# Shaping a nanobody interface against a DUF4258 protein

The target is a DUF4258 domain-containing protein from Methanomicrobia.

Target sequence: MDYDKIKKLTKEKKILITDHAWEAIDKREISTKEVISVILNGEIIEEYKEDKPCPSSLILGFVGSRSIHVLVALCKEHIRIITTYEPDAAKWVDYRFRKKEGK

Starting nanobody, numbered sequentially along the chain: QVQLVESGGGVVQPGRSLRLSCAASGFTEDVPQEGWYRQAPGKQRELVASIYFLDGTTNYADSVKGRFTISRDNSKNTMYLQMNSLKPEDTAVYYCAKAVFTDDYVIKRYWGQGTQVTVSS

In silico complex, binder last:
């Protein structure tokens, strides 16, 4: 859990937005401002320590009435915003807990 | 007054090379990434190559990997795309782009006006 480092790199503007994440942002469903707010004020709800090129964390946050997930990779000297979305109630309990395959 | 100006496009035969340039002005040094995109008629704009400014990490579309090389000359604030072994399917308008971190926690992407590359016999 290295959330303090994620926040530090975010405040230092050491951010790479992947093309996949830009696609989500460009569709105007979720703005870069909302994404950064979630990273700075949210809660890590899952960790993927074996993700490449860098370990990643799924961050839950709320902006107004919106619930937003942001997947962030923590690299040595920067973060990568991998994707962002509003969690689907069919897949998530309370925006936090992944529903298991088959229920 | 940020400006991106592409140059180096043209009409070439298959198998030949072109080098695109993107001269940037008015940007600060907190630009985290730059890239080349292309758009063929009737298709979506797609990533060709990108570079993360701080550590030089690069990405390429599978269709150009091994043929195209992105590079940067910091002293001239200019980004390049070397395009070798050109194919008819590389025909498109090529755009350079820079992402800029603004105040108020916004990251904005700026685009050049584009340069035409046509590969035909």
């Amino acid at each position: 859990m290295d959330y303090d480092k994620i926040k530090k790199l975010t405040k230092e503007k050491k951010i790479l937005i992947t093309d996949h994440a830009w696609e989500a942002i460009d569709k105007r469903e979720i703005s870069t401002k909302e994404v950064i707010s979630v990273i700075l004020n949210g809660e890590i709800i899952e960790e993927y320590k074996e993700d490449k090129p860098c370990p990643s964390s799924l961050i839950l946050g709320f902006v107004g009435s919106r619930s937003i997930h942001v997947l962030v990779a923590l690299c040595k000297e920067h973060i990568r915003i991998i994707t962002t979305y509003e969690p689907d109630a069919a897949k998530w309990v309370d925006y936090r807990f992944r529903k298991k395959e088959g229920k | 007054q940020v400006q991106l100006v592409e140059s180096g496009g043209g009409v070439v035969q298959p198998g030949r090379s072109l080098r695109l340039s993107c001269a940037a002005s008015g940007f600060t040094e907190d630009v985290p990434q730059e890239g080349w995109y292309r758009q063929a008629p009737g298709k979506q704009r797609e990533l060709v190559a990108s570079i993360y400014f701080l550590d030089g990490t690069t990405n390429y579309a599978d269709s150009v990997k091994g043929r195209f090389t992105i590079s940067r000359d910091n002293s001239k604030n200019t980004m390049y795309l070397q395009m070798n072994s050109l194919k008819p399917e590389d025909t498109a308008v090529y755009y350079c782009a820079k992402a800029v971190f603004t105040d108020d926690y916004v990251i904005k992407r700026y685009w050049g006006q584009g340069t035409q590359v046509t590969v035909s016999s």

Each effect comes from comparing predicted complexes, so structures and outcomes alike are computed rather than measured.

## CDR3 beside the target's helices

Candidate D55Q+R109I is predicted to be strongly affinity-lowering. In the starting binder, Asp55 of CDR2 rests against the target's His78, while Arg109 of CDR3 lies on the target's Trp22 and forms a salt bridge with its Asp26. Isoleucine cannot make that bridge, but the variant has no reliable placement, and neither replacement can be blamed from this pair alone. The starting design stays.

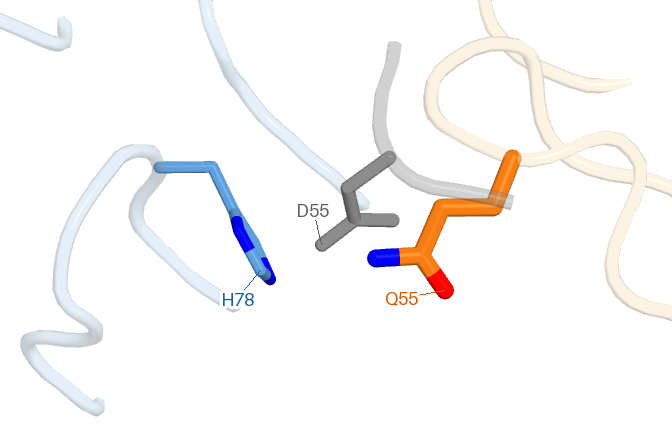
D55Q beside the target's His78, with the old side chain in gray, the new one in orange and the target in blue. Only one of the repeated predictions is pictured each time, with dashes for its possible hydrogen bonds; the text counts only contacts that most of the models share.

In candidate T57S+Y105W, the predicted bond with the target is about as strong as in the best design so far. Binder position 57 only grazes the target's Arg80 with either side chain. At 105, tryptophan keeps tyrosine's contact with the target's Ile36 and trades Leu40 for Lys11, apparently an even exchange. Neither replacement is kept.

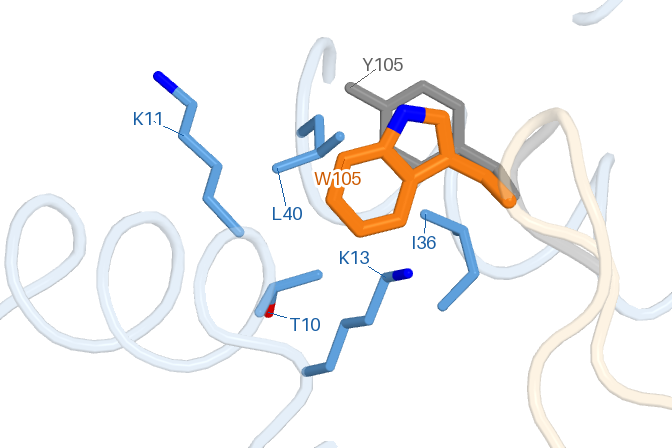
Y105W with the target's Thr10, Lys11, Lys13, Ile36 and Leu40.

The binder bearing R109V is expected to engage the target far less tightly than the best design so far, and is dropped. This time the arginine changes alone. The new pose is uncertain, but a short, neutral valine probably cannot stand in for a long, charged side chain that both covers the target's Trp22 and reaches an acidic partner.

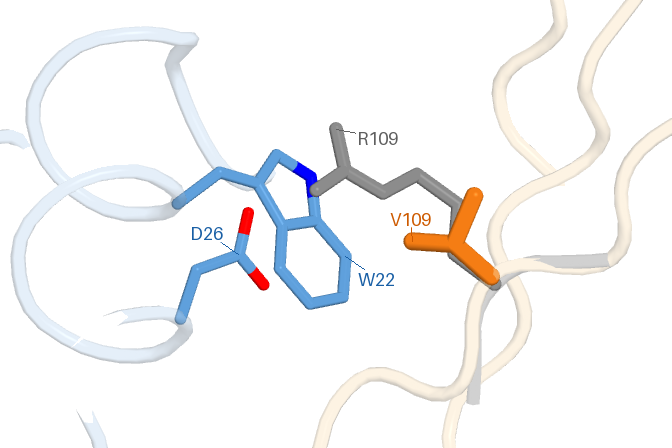
R109V, laid onto the earlier design's pose, with the target's Trp22 and Asp26.

## CDR1 and its neighboring loops

Candidate D30E is predicted to be affinity-preserving. Neither aspartate nor the longer glutamate holds a lasting contact with the target from this CDR1 position. Elsewhere, the binder's framework Tyr37 loses its hydrogen bond to the target's Asp19 at no evident cost. Asp30 stays in the binder.

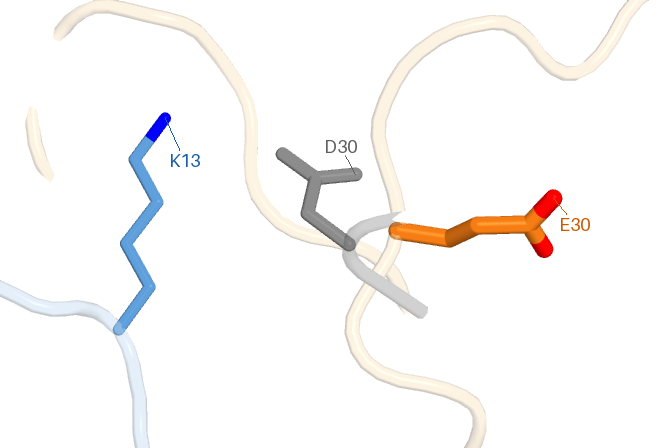
D30E near the target's Lys13.

In candidate E34M+Y52F, the modelled bond with the target is about as strong as in the best design so far. Binder position 34 makes no consistent contact before or after. In CDR2, Tyr52 hydrogen-bonds to the backbone of the target's Ile15 and lies against Ile15, Leu16 and His78. Phenylalanine, lacking the hydroxyl, retains only Leu16, which suggests that the hydrogen bond is dispensable. The pair is not carried forward.

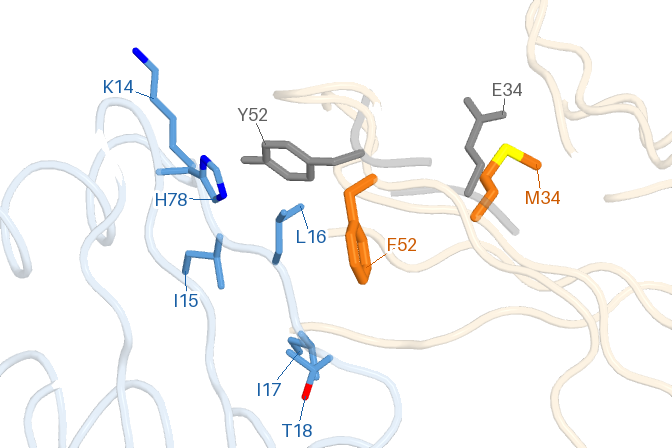
Y52F and E34M with the target's Lys14 through Thr18 and His78.

The binder bearing P32Y+R109L is predicted to engage the target far less tightly than the best design so far. Its original Pro32, in CDR1, only brushes the target's Ile15, and the variant's contacts cannot be read reliably. The result fits the other losses of the binder's Arg109, since leucine also offers no charge, although the new tyrosine may contribute. Both replacements are discarded.

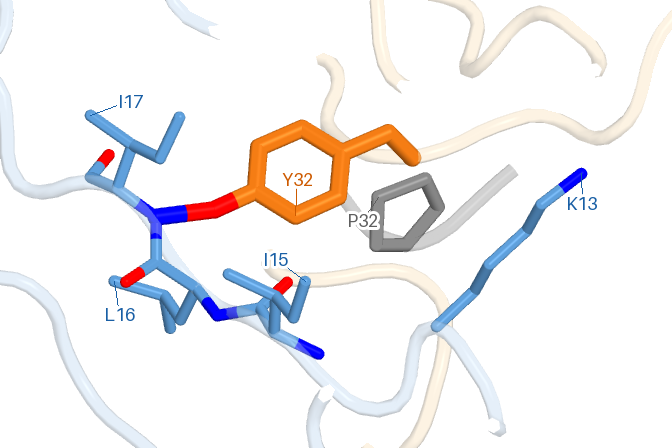
P32Y with the target's Lys13, Ile15, Leu16 and Ile17.

Candidate P32Y+Y105I is computed to be affinity-lowering and is set aside. It puts a large ring in CDR1 and removes the CDR3 ring that meets the target's Ile36 and Leu40. Tyrosine may fit poorly at 32, or a beta-branched side chain at 105; without a dependable pose, the contacts cannot decide.

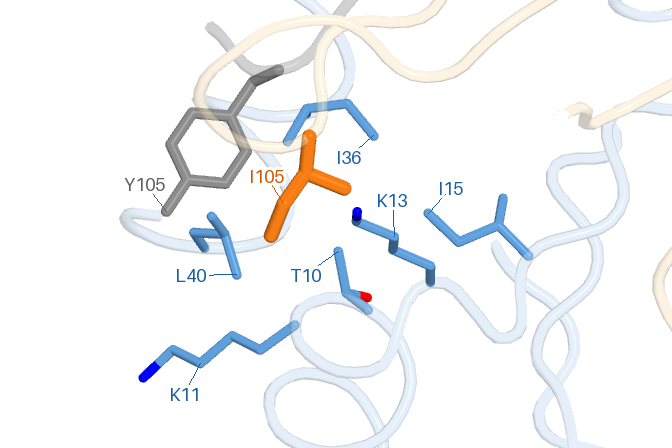
Y105I with the target's Thr10, Lys11, Lys13, Ile15, Ile36 and Leu40.

In candidate Y105L, binding is predicted to be about as strong as in the best design so far. Leucine touches the target's Lys11 in place of Ile36 and Leu40. Elsewhere, the binder's Gln33 reaches the target's Trp22, and its Ile107 leaves the target's Ile36. Hydrogen bonding to the target's Asp19 passes from the binder's Tyr37 to its Ser50 and Tyr52. An aromatic ring thus seems optional at 105, but with no gain the tyrosine stays.

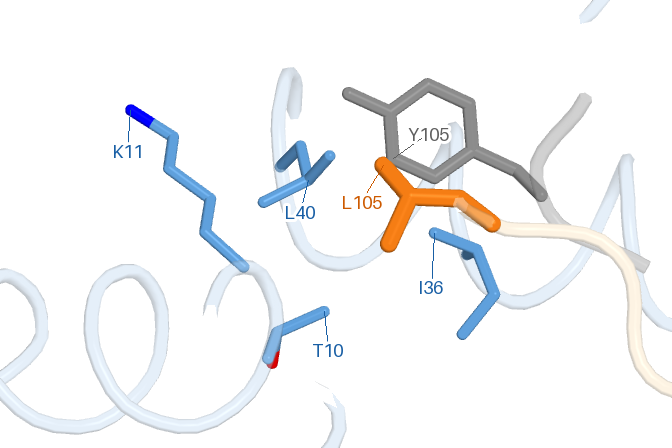
Y105L with the target's Thr10, Lys11, Ile36 and Leu40.

The binder bearing Q33M+I107S is expected to engage the target less tightly than the best design so far. The binder's Gln33 hydrogen-bonds to the backbone of the target's Ile17, while its Ile107 nestles among the target's Ile15, Ile17, Trp22, Thr32 and Ile36. Methionine lacks glutamine's amide, and small, polar serine would leave that largely hydrophobic patch underfilled. Either could matter, as the new pose is uncertain, and neither is kept.

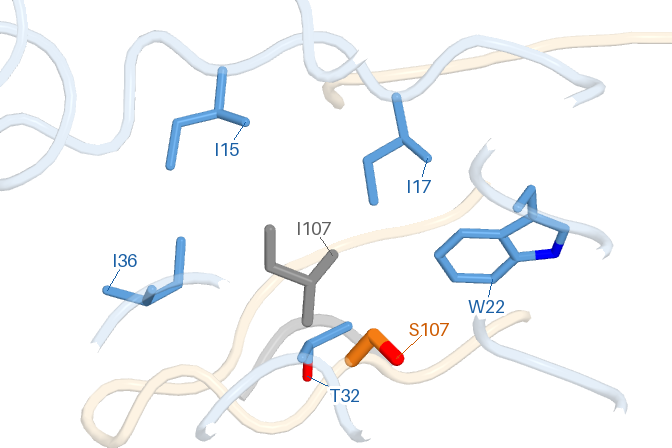
I107S with the target's Ile15, Ile17, Trp22, Thr32 and Ile36.

## Along the target's strands and adjoining loops

Candidate Y52W is predicted to be affinity-preserving. Tryptophan keeps the target's Leu16 and His78, gives up Ile15 and its hydrogen bond, and takes over the contact with the target's Lys14 from the binder's Leu54. This surface appears to accept different aromatic rings about equally, and the tyrosine remains.

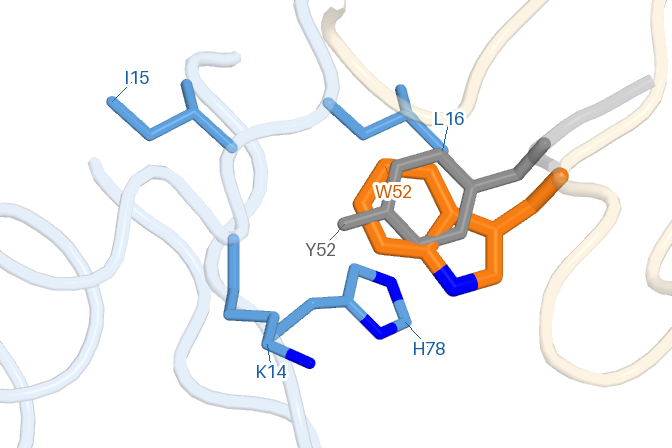
Y52W with the target's Lys14, Ile15, Leu16 and His78.

In candidate L54P, the predicted bond with the target is stronger than in the best design so far. The binder's Leu54 leans on the target's Lys14, whereas proline has no persistent partner, so the contacts do not explain the gain. Proline restricts the backbone and might hold CDR2 in a favorable shape. L54P is carried forward.

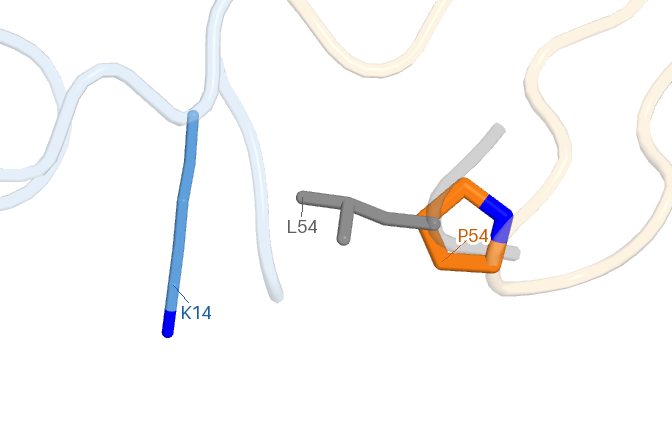
L54P beside the target's Lys14.

The binder bearing Q33Y+A99D is predicted to engage the target more tightly than the best design so far. Its Tyr33 keeps glutamine's contact with the target's Leu16 but loses the hydrogen bond to Ile17. In CDR3, Ala99 hardly reaches the target's Trp22, while aspartate both presses against it and hydrogen-bonds to it, a natural pairing of carboxylate and indole NH.

Meanwhile, the binder's Arg109 moves its salt bridge from the target's Asp26 to Asp19, which the binder's Leu47 no longer touches, and the binder's Glu29 pairs with the target's Lys13. The credit cannot be divided between the replacements, and both are kept.

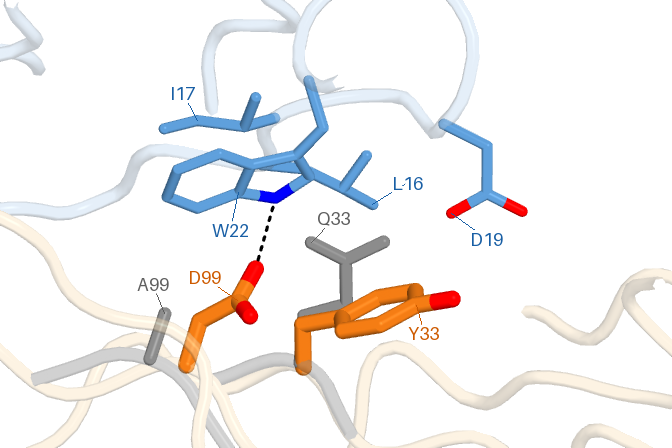
Q33Y and A99D with the target's Leu16, Ile17, Asp19 and Trp22.

Candidate P32L is computed to be affinity-enhancing and becomes the best design so far. Where proline only skims the target's Lys13 and Ile15, leucine settles against Lys13, whose long hydrocarbon stem plausibly suits it. The binder's Asp30 takes over the salt bridge to that lysine from Glu29, and the binder's Tyr52 regains its hydrogen bond to the backbone of the target's Ile15. Some of the benefit may therefore come from CDR1 rearranging.

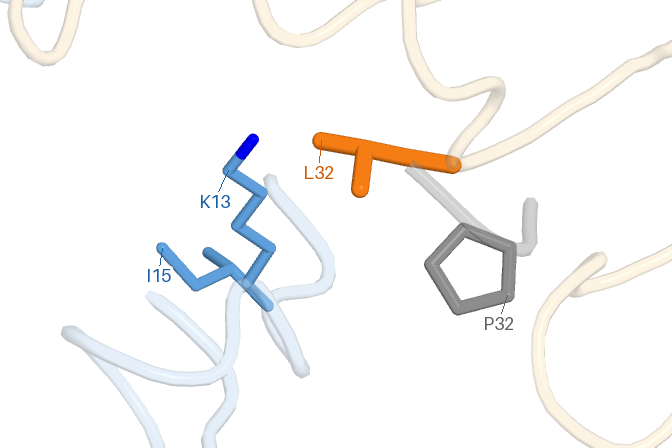
P32L with the target's Lys13 and Ile15.

In candidate Y52F+D55V, the modelled bond with the target is stronger than in the best design so far. Phenylalanine exchanges the hydrogen bond to the target's Ile15 for packing, and keeps Leu16 and His78. The binder's Asp55 has no stable partner by this stage, whereas valine meets the target's Glu77 and His78; the binder's Pro54 also reaches the target's Lys14. A more continuous nonpolar face on CDR2 may be the reason, though neither replacement is tested alone. Both are carried forward.

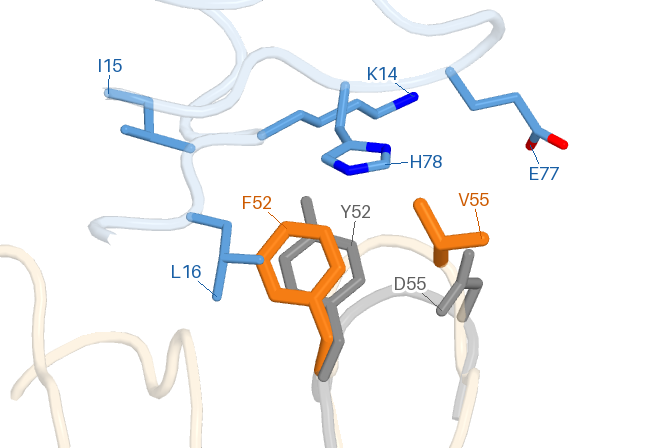
Y52F and D55V with the target's Lys14, Ile15, Leu16, Glu77 and His78.

## The nonpolar contacts of CDR3 and CDR2, and their rim

The binder bearing P54Q+I107L is expected to engage the target less tightly than the best design so far. Its Gln54 still touches the target's Lys14. Its Leu107 keeps the backbone hydrogen bond to the target's Thr32 and most of the packing, but loses the target's Ile15. A new salt bridge from the binder's Asp103 to the target's Lys13 evidently does not compensate. Altered branching at 107 or lost rigidity at 54 could be responsible, and the pair is dropped.

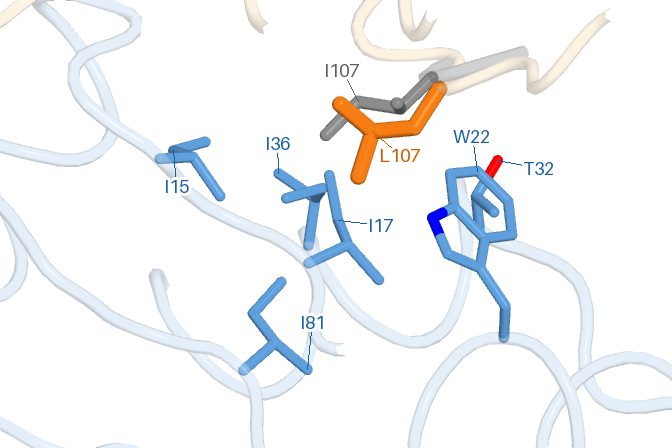
I107L with the target's Ile15, Ile17, Trp22, Thr32, Ile36 and Ile81.

Candidate D104E is predicted to be affinity-preserving and is not adopted. The binder's Asp104 merely grazes the target's Lys33, and glutamate finds no regular partner, so little seems to be at stake. The binder's Tyr105 picks up the target's Leu40, while CDR1 loses packing against the target's Lys13 and Leu16.

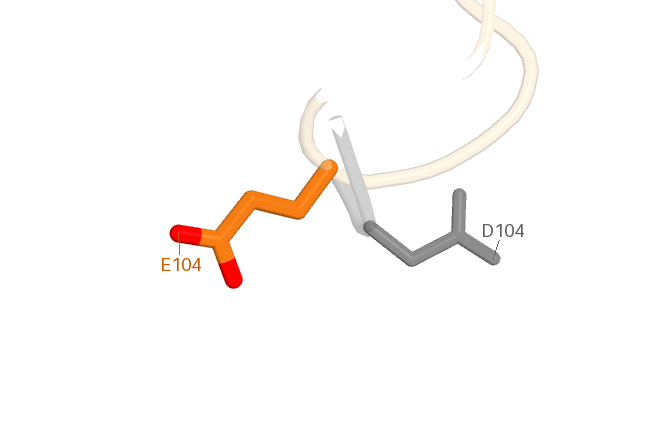
D104E, with no target residue close enough to be drawn.

In candidate V55D+F101W, the predicted bond with the target is weaker than in the best design so far. Restoring aspartate removes the contacts with the target's Glu77 and His78, and the two acids may repel. In CDR3, tryptophan touches the same target residues as phenylalanine: Lys13, Ile15 and Ile36. CDR1 packing also shifts from the target's Lys13 and Leu16 toward Ile15. Losing valine is the more visible explanation, but the larger ring could share the blame. Neither replacement is kept.

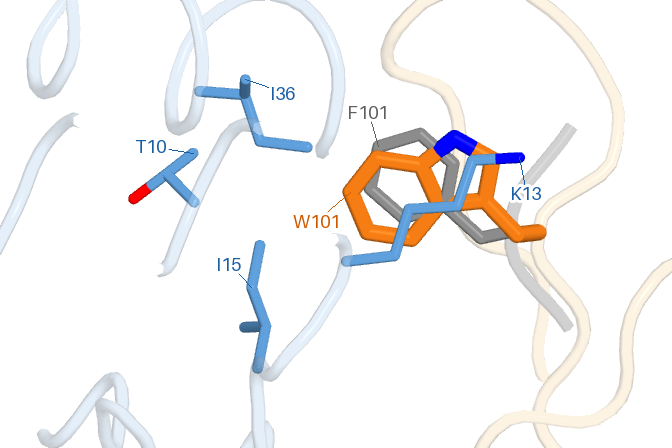
F101W with the target's Thr10, Lys13, Ile15 and Ile36.

The binder bearing F52G+V106T is predicted to engage the target less tightly than the best design so far. Glycine has no side chain to cover the target's Ile15, Leu16 and His78. The binder's Pro54 and Val55 lose their contacts too, although its Phe53 now meets the target's Lys14 and His78. At binder position 106, valine's packing against the target's Lys33 fades to a glancing touch with the more polar threonine. Both losses may count, and the pair is discarded.

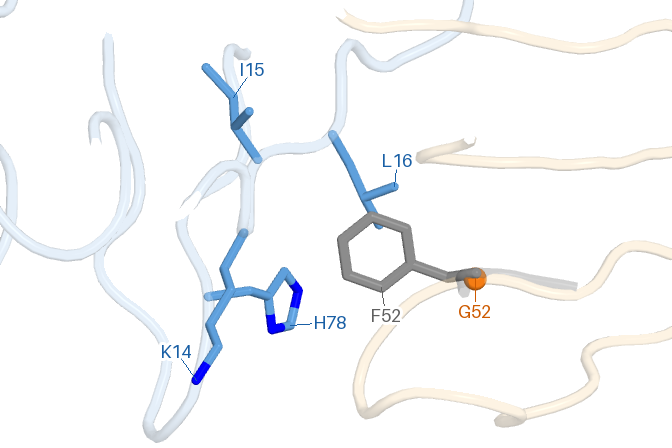
F52G with the target's Lys14, Ile15, Leu16 and His78.

## The whole interface

The best design overall carries P32L+Q33Y+Y52F+L54P+D55V+A99D. It is predicted to bind far more strongly than the starting nanobody, and its interface is modelled with confidence.

Final sequence: QVQLVESGGGVVQPGRSLRLSCAASGFTEDVLYEGWYRQAPGKQRELVASIFFPVGTTNYADSVKGRFTISRDNSKNTMYLQMNSLKPEDTAVYYCAKDVFTDDYVIKRYWGQGTQVTVSS

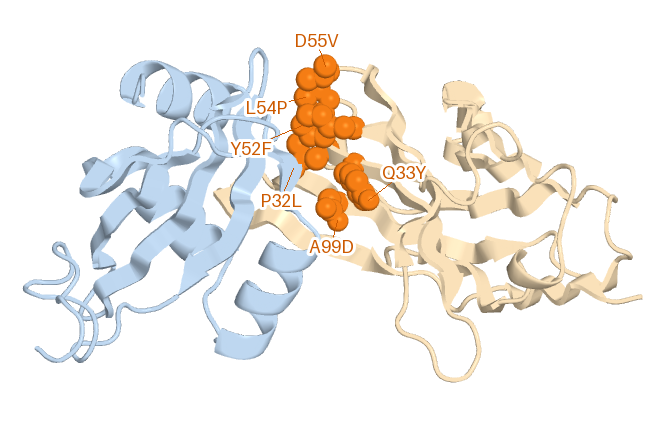
The final complex, with the target in pale blue, the binder in pale orange and side chains that differ from the start as orange spheres.

The predictions favor a CDR3 that covers the target's Trp22 and the hydrophobic surface beside it. Binder position 109 has the clearest preference, for an arginine that lies on that tryptophan and pairs with a nearby target aspartate. The binder's Ile107 spans the target's strand and helix residues, with its Phe101 alongside, and its Asp99, gained together with Tyr33, gives the tryptophan a hydrogen-bond partner.

In CDR2, they favor an aromatic ring at 52 over the target's Leu16, proline at 54 and a small nonpolar side chain at 55, facing the target's Glu77 and His78. In CDR1, they favor leucine at 32, which joins the binder's Asp30 against the target's Lys13. Binder positions 30 and 104 tolerate either acid, and 105 tolerates leucine or tryptophan, in the designs where these are tried.

Above all, the predictions argue against an aliphatic replacement for the binder's Arg109. They also disfavor serine or leucine at 107, glycine at 52, tyrosine at 32 and a return to aspartate at 55, though less certainly, because each is seen only alongside another replacement.